# Fitting a nanobody to a DUF3717 protein

A leucine in a loop between helices is the landmark of this site on a DUF3717 domain-containing protein from Burkholderiaceae, and the starting nanobody (VHH) gathers several side chains around it. Nothing here has been assayed: the structures and all effects on binding are a model's predictions.

Target: MKANYSIADIEQAINYWTSHQAADSNLSLCPAARVLANIYGEMIYRRETSVAADALNGEQSRAIETALHQMELGLAP

Starting nanobody: QLQLVESGGGLVQAGGSMRLSCAASRNIGFSLVGWHRQAPGKQRELVAKIFLGQTYYADSVKGRFTISRDNTKNTVYLQMNSLKVEDTAVYYCAALPYDDDENYWGQGTQVTVSS

Modelled complex:
Amino acid sequence: MKANYSIADIEQAINYWTSHQAADSNLSLCPAARVLANIYGEMIYRRETSVAADALNGEQSRAIETALHQMELGLAP
Amino acid sequence: QLQLVESGGGLVQAGGSMRLSCAASRNIGFSLVGWHRQAPGKQRELVAKIFLGQTYYADSVKGRFTISRDNTKNTVYLQMNSLKVEDTAVYYCAALPYDDDENYWGQGTQVTVSS
């Protein structure tokens, strides 16, 4: 587990979760992508390049750690 | 509150090209943005969407349409090439901002492809 996540880490995790989303009549993000997109958007708005791991809630932490771990293993969502 | 305004529609001959624009009232650079269309008597369908570095296209337009974004102008584009009569529809821009659970929609722009 990392002490901090870079903005690149957040973006990679979002791309992981969104890579196979099906189209629908409304725009949507799966829950994992949604919570990470909120982090990404706040980082862009505040011009921050990293976020402390302990500043994330449980859902956010699971979303990013699952994505990074699965990508290290070469697995898709 | 987010407002979206589509433009660029009109009449075009089959085989022609057209570019639609969707201007946003505020920065949407990290929002999920899509183009939808609705032909008379049909359900609205997703045509293309863009989020960060990823794009999606419906099979019916793949290879002919290109979605792109200019974040400096808060504008998303749909370049439509090799147009067919079947592409005739009202085209709507939609966005899902990162800080909102609600889709925002423009009022639409008419695209008519004549044979």
């Amino acid at each position: 587990m990392k002490a901090n996540y870079s903005i690149a880490d957040i973006e990679q995790a979002i791309n992981y979760w969104t890579s196979h989303q099906a189209a629908d009549s409304n725009l949507s993000l799966c829950p994992a992508a949604r919570v990470l997109a909120n982090i990404y958007g706040e980082m862009i708005y505040r011009r921050e390049t990293s976020v402390a791991a302990d500043a994330l809630n449980g859902e956010q932490s699971r979303a990013i750690e699952t994505a990074l771990h699965q990508m290290e293993l070469g697995l898709a969502p | 509150q987010l407002q979206l305004v589509e433009s660029g529609g009109g009449l075009v001959q089959a085989g022609g090209s057209m570019r639609l624009s969707c201007a946003a009232s505020r920065n949407i650079g990290f929002s999920l943005v899509g183009w939808h269309r609705q032909a008379p008597g049909k359900q609205r369908e997703l045509v293309a969407k863009i989020f960060l570095g990823q794009t999606y296209y419906a099979d019916s337009v793949k290879g002919r349409f290109t979605i792109s974004r200019d974040n400096t102008k808060n504008t998303v584009y749909l370049q439509m090439n090799s147009l067919k009569v079947e592409d005739t529809a009202v085209y709507y821009c939609a966005a899902l901002p990162y800080d909102d659970d609600e889709n925002y929609w423009g009022q639409g722009t008419q695209v008519t492809v004549s044979s």

That leucine is target Leu27. Target residues are always labelled as such, and all others belong to the nanobody, whose binding loops are called CDRs. Numbering is sequential along each chain and follows no antibody scheme. Each variant is made from, and compared with, the incumbent, the best design so far.

## 1. p.Val33Thr

Problem: Does p.Val33Thr, adding a hydroxyl to CDR1, help?

Solution: The score is about level, so the incumbent stays. Both similarly shaped side chains only graze target Leu27. His36 loses its hydrogen bond to the backbone of target Ser25, at no evident net cost.

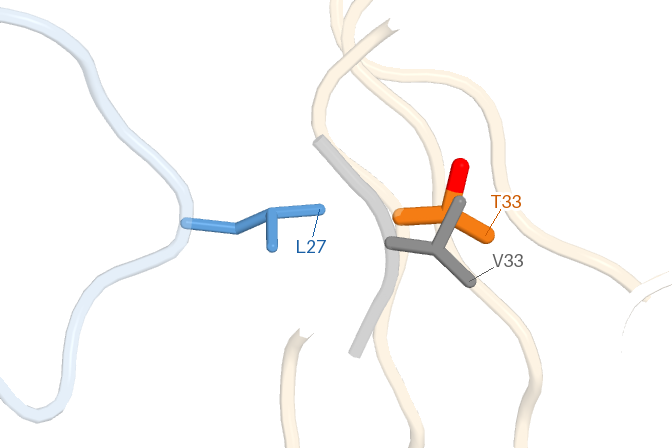
p.Val33Thr beside target Leu27, with the old side chain gray, the new one orange and the target blue. Only one of the repeated predictions is pictured each time, with dashes for its possible hydrogen bonds; the discussion ignores those that don't recur across predictions.

## 2. p.Phe30Ala

Problem: What happens when p.Phe30Ala removes a ring from CDR1?

Solution: The variant comes out ahead in the prediction and becomes the incumbent. Phenylalanine lies against target Tyr40, Gly41 and Ile44, while alanine reaches only the tyrosine. The ring may fit awkwardly against this helix despite touching more of it.

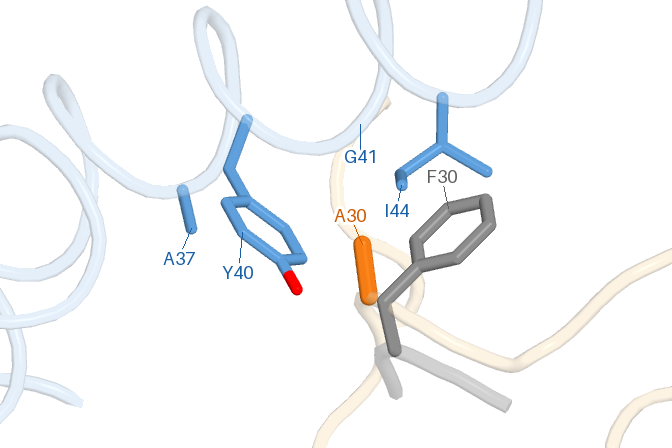
p.Phe30Ala with target Tyr40, Gly41 and Ile44.

## 3. p.Tyr98Val

Problem: How does p.Tyr98Val in CDR3 fare?

Solution: It is inferior by the score and is dropped. Tyr98 covers target Asn38, Gly41 and Glu42, and its backbone hydrogen-bonds to that asparagine. Valine meets only target Ala37, probably lacking the reach to span this helix face.

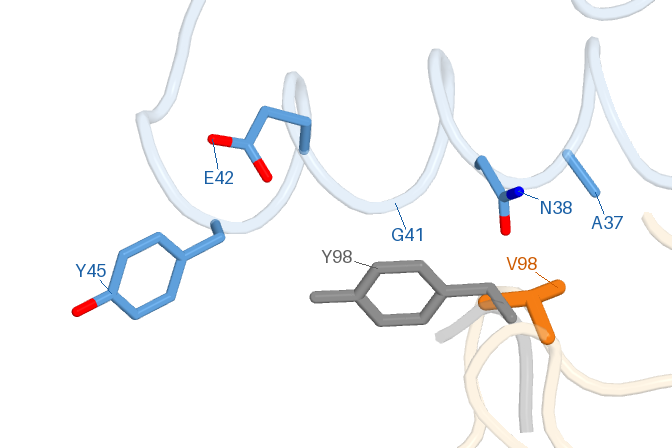
p.Tyr98Val with target Ala37, Asn38, Gly41 and Glu42.

## 4. p.Asp101Tyr

Problem: What comes of p.Asp101Tyr, trading a CDR3 charge for a ring?

Solution: The prediction is roughly a tie, and Asp101 stays. Its salt bridge with target Arg34 gives way to tyrosine packing against the same arginine, so one interaction may compensate for the other.

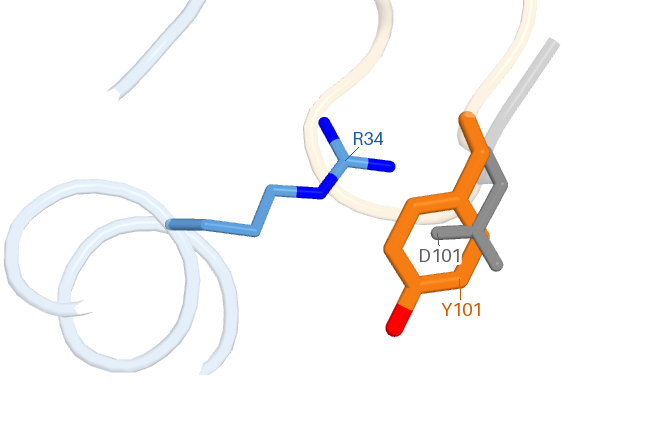
p.Asp101Tyr beside target Arg34.

## 5. p.Gly29Ile and p.Asn103Tyr

Problem: What do p.Gly29Ile in CDR1 and p.Asn103Tyr in CDR3 do together?

Solution: The pair is superior by the score, and both carry forward. Where Asn103 only brushes target Leu27, Tyr103 packs against it and hydrogen-bonds to its backbone. Ile29 lightly touches target Tyr40 and Ile44, whereas glycine has no steady contact. Either mutation, or both, could account for the gain.

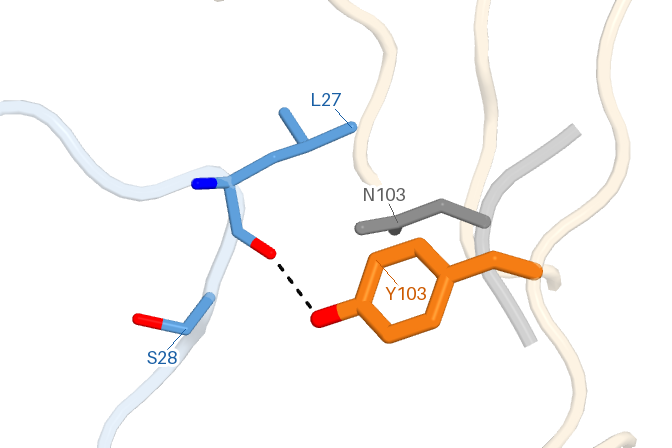
p.Asn103Tyr with target Leu27 and Ser28.

## 6. p.Asp99Ser

Problem: Is CDR3 better off with one acid fewer, through p.Asp99Ser?

Solution: The variant comes out behind in the prediction. Asp99 sits near the like-charged target Glu42, while serine just grazes target Asn38. Gln54 also loses packing against target Thr18. Relieving repulsion ought to help, so the contacts offer no clear explanation.

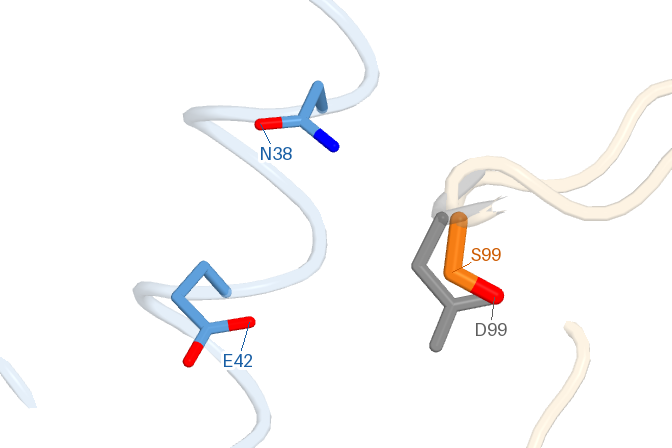
p.Asp99Ser with target Asn38 and Glu42.

## 7. p.Leu32Pro and p.Gln54Asn

Problem: What follows from p.Leu32Pro in CDR1 plus p.Gln54Asn in CDR2?

Solution: By the score, this pair is inferior. Leu32 rests on target Leu27, Ser28 and Leu29, and proline loses the serine. Asn54 keeps glutamine's hydrogen bond to target Thr18, loses the packing there and adds a bond to target Asn15. This variant cannot separate the two effects.

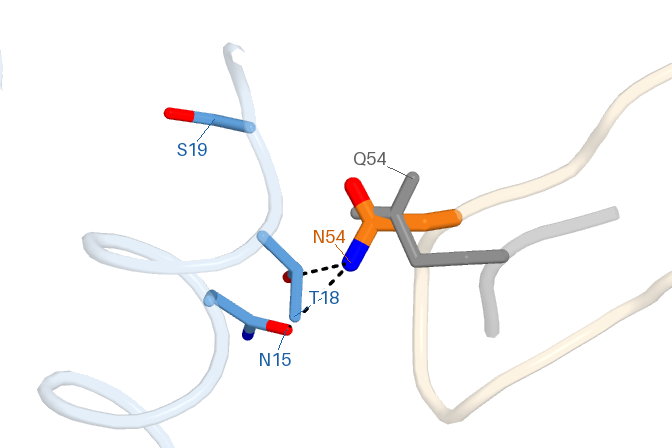
p.Gln54Asn with target Asn15 and Thr18.

## 8. p.Leu32Pro and p.Tyr98Val

Problem: What if p.Leu32Pro is paired with p.Tyr98Val instead?

Solution: The prediction puts the pair far behind. Proline again misses target Ser28. Valine meets target Arg34, Ala37 and Asn38, but gives up tyrosine's backbone hydrogen bond and its contact with target Gly41 and Glu42.

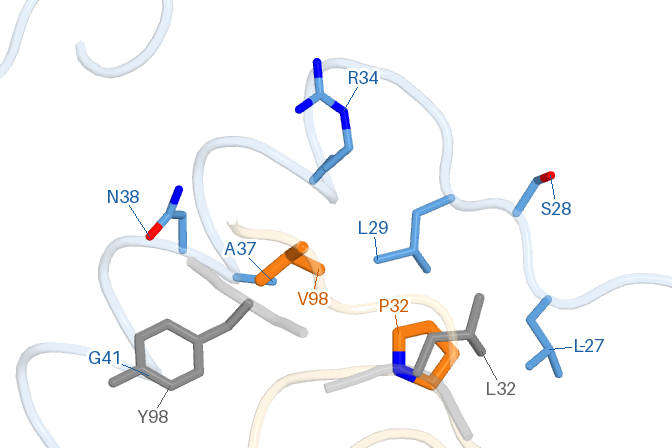
p.Leu32Pro and p.Tyr98Val with target Leu27, Ser28, Asn38 and Gly41.

## 9. p.Tyr98Val

Problem: What does p.Tyr98Val alone do to this incumbent?

Solution: It is far inferior by the score. The model finds no reliable placement for the nanobody, so valine's contacts are unknown. Replacing Tyr98 is enough for a large setback without the proline.

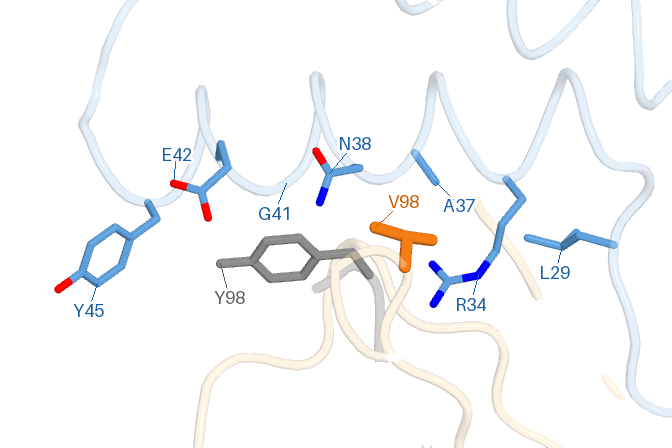
p.Tyr98Val laid onto the incumbent's pose, with target Asn38, Gly41 and Glu42.

## 10. p.Leu32Pro

Problem: And what does p.Leu32Pro do alone?

Solution: It comes out behind in the prediction. As in both pairings, contact with target Ser28 goes, and framework residues His36 and Leu46 let go of target Leu27. Proline's short, rigid ring may change how the target loop is seated.

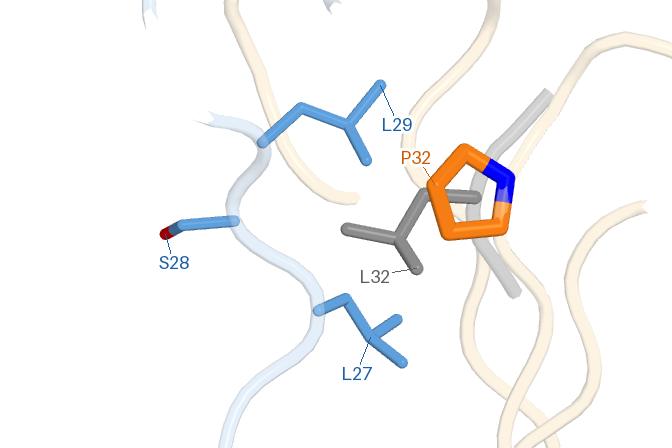
p.Leu32Pro with target Leu27, Ser28 and Leu29.

## 11. p.Pro97Asp

Problem: How does CDR3 respond to p.Pro97Asp?

Solution: Superior by the score, the variant becomes the incumbent. Neither residue steadily touches the target, but the Asp99 backbone gains a hydrogen bond to target Asn38, Leu96 meets target Leu29, and Ile29 settles against target Ile44. Removing proline's constraint may let CDR3 adjust.

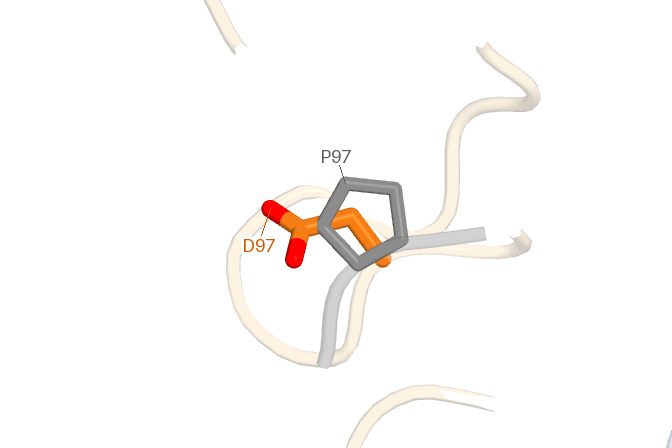
p.Pro97Asp, with no target residue close enough to draw.

## 12. p.Tyr98Val

Problem: With Asp97 next door, how does p.Tyr98Val fare?

Solution: It comes out far behind in the prediction. Valine touches target Ala37 and Asn38 but leaves target Gly41, and positions 98 and 99 both lose their backbone hydrogen bonds to the asparagine. The ring plausibly helps hold this backbone in place.

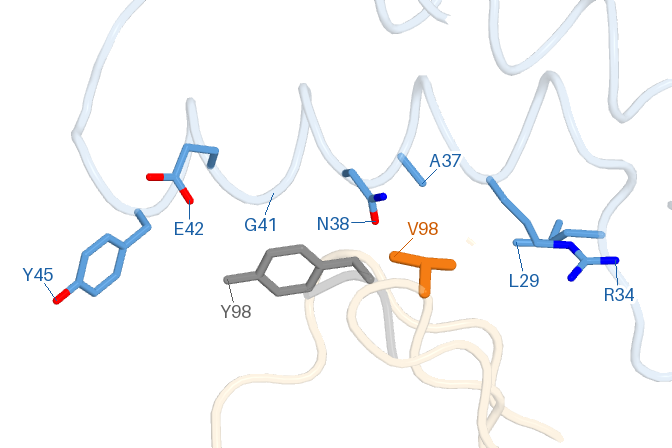
p.Tyr98Val with target Ala37, Asn38 and Gly41.

## 13. p.Tyr103Val

Problem: Does a smaller hydrophobic residue, p.Tyr103Val, suit the end of CDR3?

Solution: The score rates it far inferior. Tyrosine's packing on target Leu27 and hydrogen bond to that backbone dwindle to a glancing touch. Valine has no hydroxyl and is probably too short.

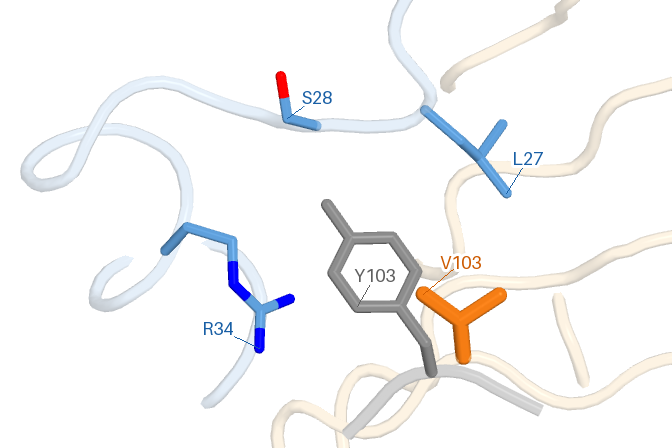
p.Tyr103Val with target Leu27, Ser28 and Arg34.

## 14. p.Leu32Val

Problem: What does the conservative p.Leu32Val do?

Solution: It falls far behind in the prediction. Like proline, valine keeps target Leu27 and Leu29 but misses target Ser28. Lys49 also loses its hydrogen bond to the backbone of target Asp24. Leucine's reach seems to matter.

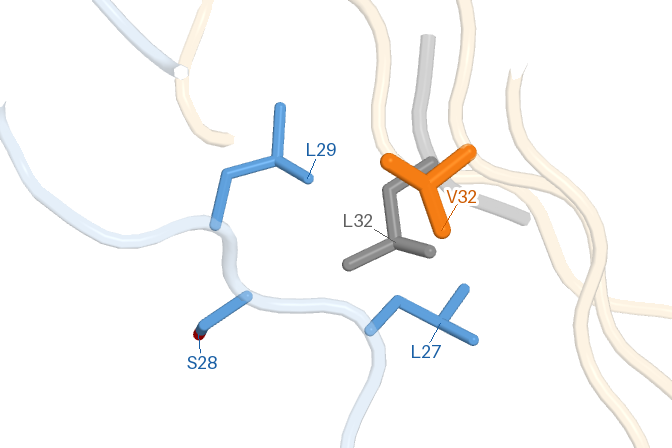
p.Leu32Val with target Leu27, Ser28 and Leu29.

## 15. p.Phe51His

Problem: How does p.Phe51His, a more polar ring in CDR2, compare?

Solution: It is about even by the score, and Phe51 stays. Of target Ile14, Thr18, Leu29 and Ala37, histidine retains only the leucine. A new hydrogen bond from the Gly53 backbone to target Asn15 may offset the losses.

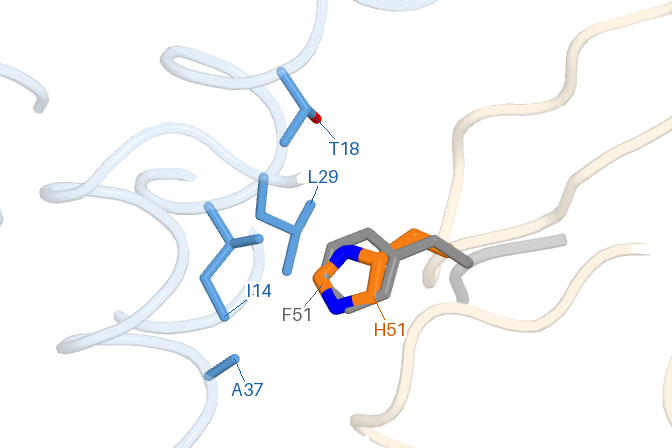
p.Phe51His with target Ile14, Thr18, Leu29 and Ala37.

## 16. p.Tyr56Phe

Problem: Does deleting a CDR2 hydroxyl with p.Tyr56Phe matter?

Solution: The prediction hardly moves, so the incumbent stands. Tyrosine runs along the target loop from Ala22 to Ser25, while phenylalanine meets only target Ala23. The wider contact apparently adds little.

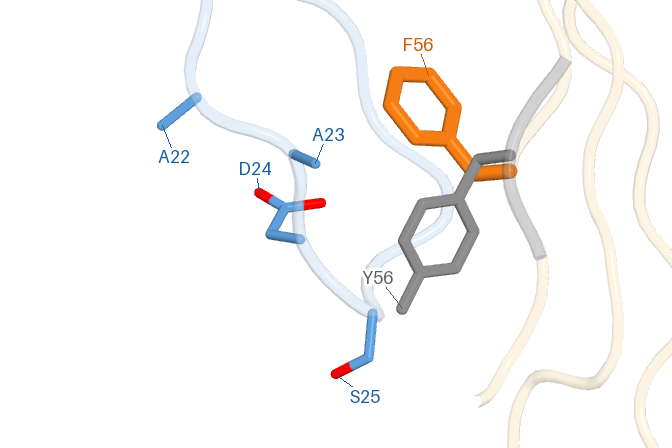
p.Tyr56Phe with target Ala22 through Ser25.

## 17. p.Leu32Phe

Problem: What about a larger residue in CDR1, through p.Leu32Phe?

Solution: This variant is far inferior by the score. No dependable complex emerges, so its contacts cannot be read. The ring may be too bulky for leucine's place against target Leu27, Ser28 and Leu29.

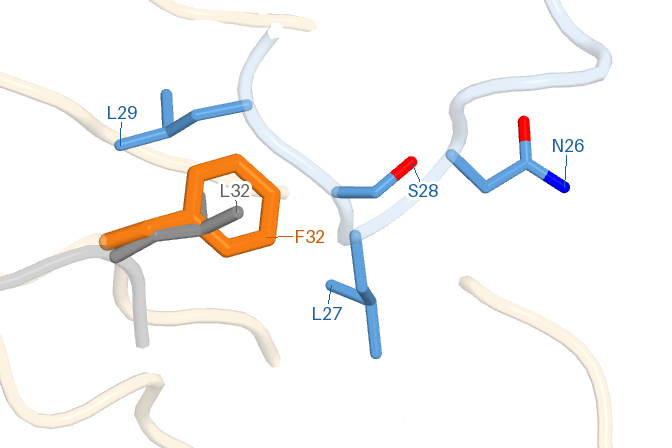
p.Leu32Phe with target Asn26 through Leu29.

## 18. p.Leu52Trp and p.Gln54Leu

Problem: How does CDR2 take p.Leu52Trp with p.Gln54Leu?

Solution: The pair comes out far behind in the prediction, with its placement uncertain. In the incumbent, Leu52 lies against target Ile14 and Tyr40, and Gln54 hydrogen-bonds to target Thr18. Tryptophan's bulk, the loss of the amide, or both could be responsible.

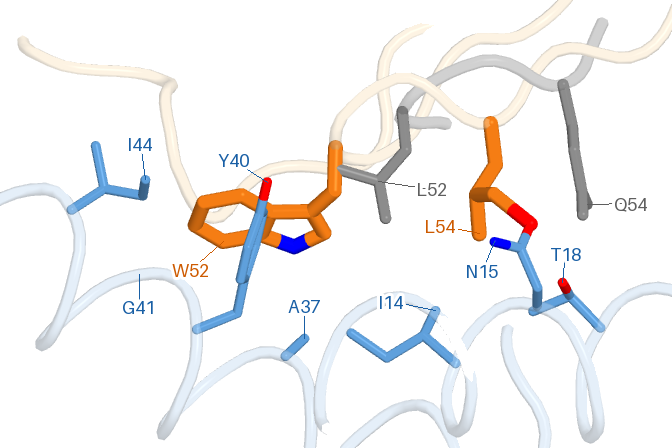
p.Leu52Trp and p.Gln54Leu with target Ile14, Thr18 and Tyr40.

## What the predictions favor

The best design is variant 11, which carries p.Gly29Ile, p.Phe30Ala, p.Pro97Asp and p.Asn103Tyr. It is far superior to the start by the score, and its interface is predicted with moderate confidence.

Final nanobody: QLQLVESGGGLVQAGGSMRLSCAASRNIIASLVGWHRQAPGKQRELVAKIFLGQTYYADSVKGRFTISRDNTKNTVYLQMNSLKVEDTAVYYCAALDYDDDEYYWGQGTQVTVSS

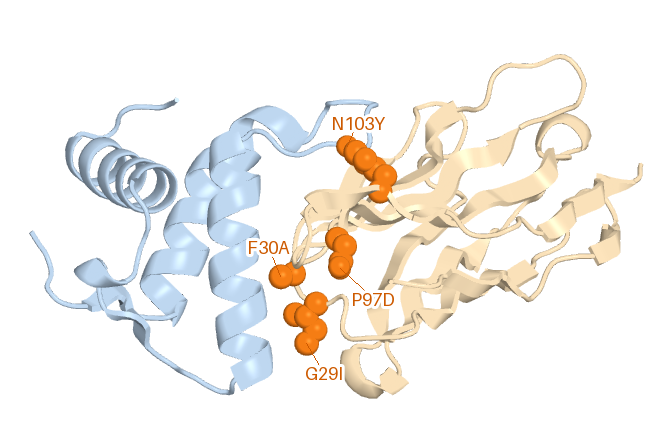
The final complex, with the target pale blue, the nanobody pale orange and the mutated side chains as orange spheres.

At the target loop around Leu27, the predictions favor leucine at nanobody position 32 over proline, valine or phenylalanine. At 103 they favor tyrosine, which can both pack and hydrogen-bond. Along the target helix bearing Asn38 and Gly41, they favor the nanobody's Tyr98, whose flat ring can lie where glycine leaves room.

In supporting positions, alanine is preferred to phenylalanine at 30, and aspartate to proline at 97 and to serine at 99. Ile29 is never tested alone. Positions 33, 51, 56 and 101 each tolerate the one substitution tried.

On these predictions, a designer should avoid resizing Leu32, shrinking Tyr98 or Tyr103 to valine, and combining Trp52 with Leu54.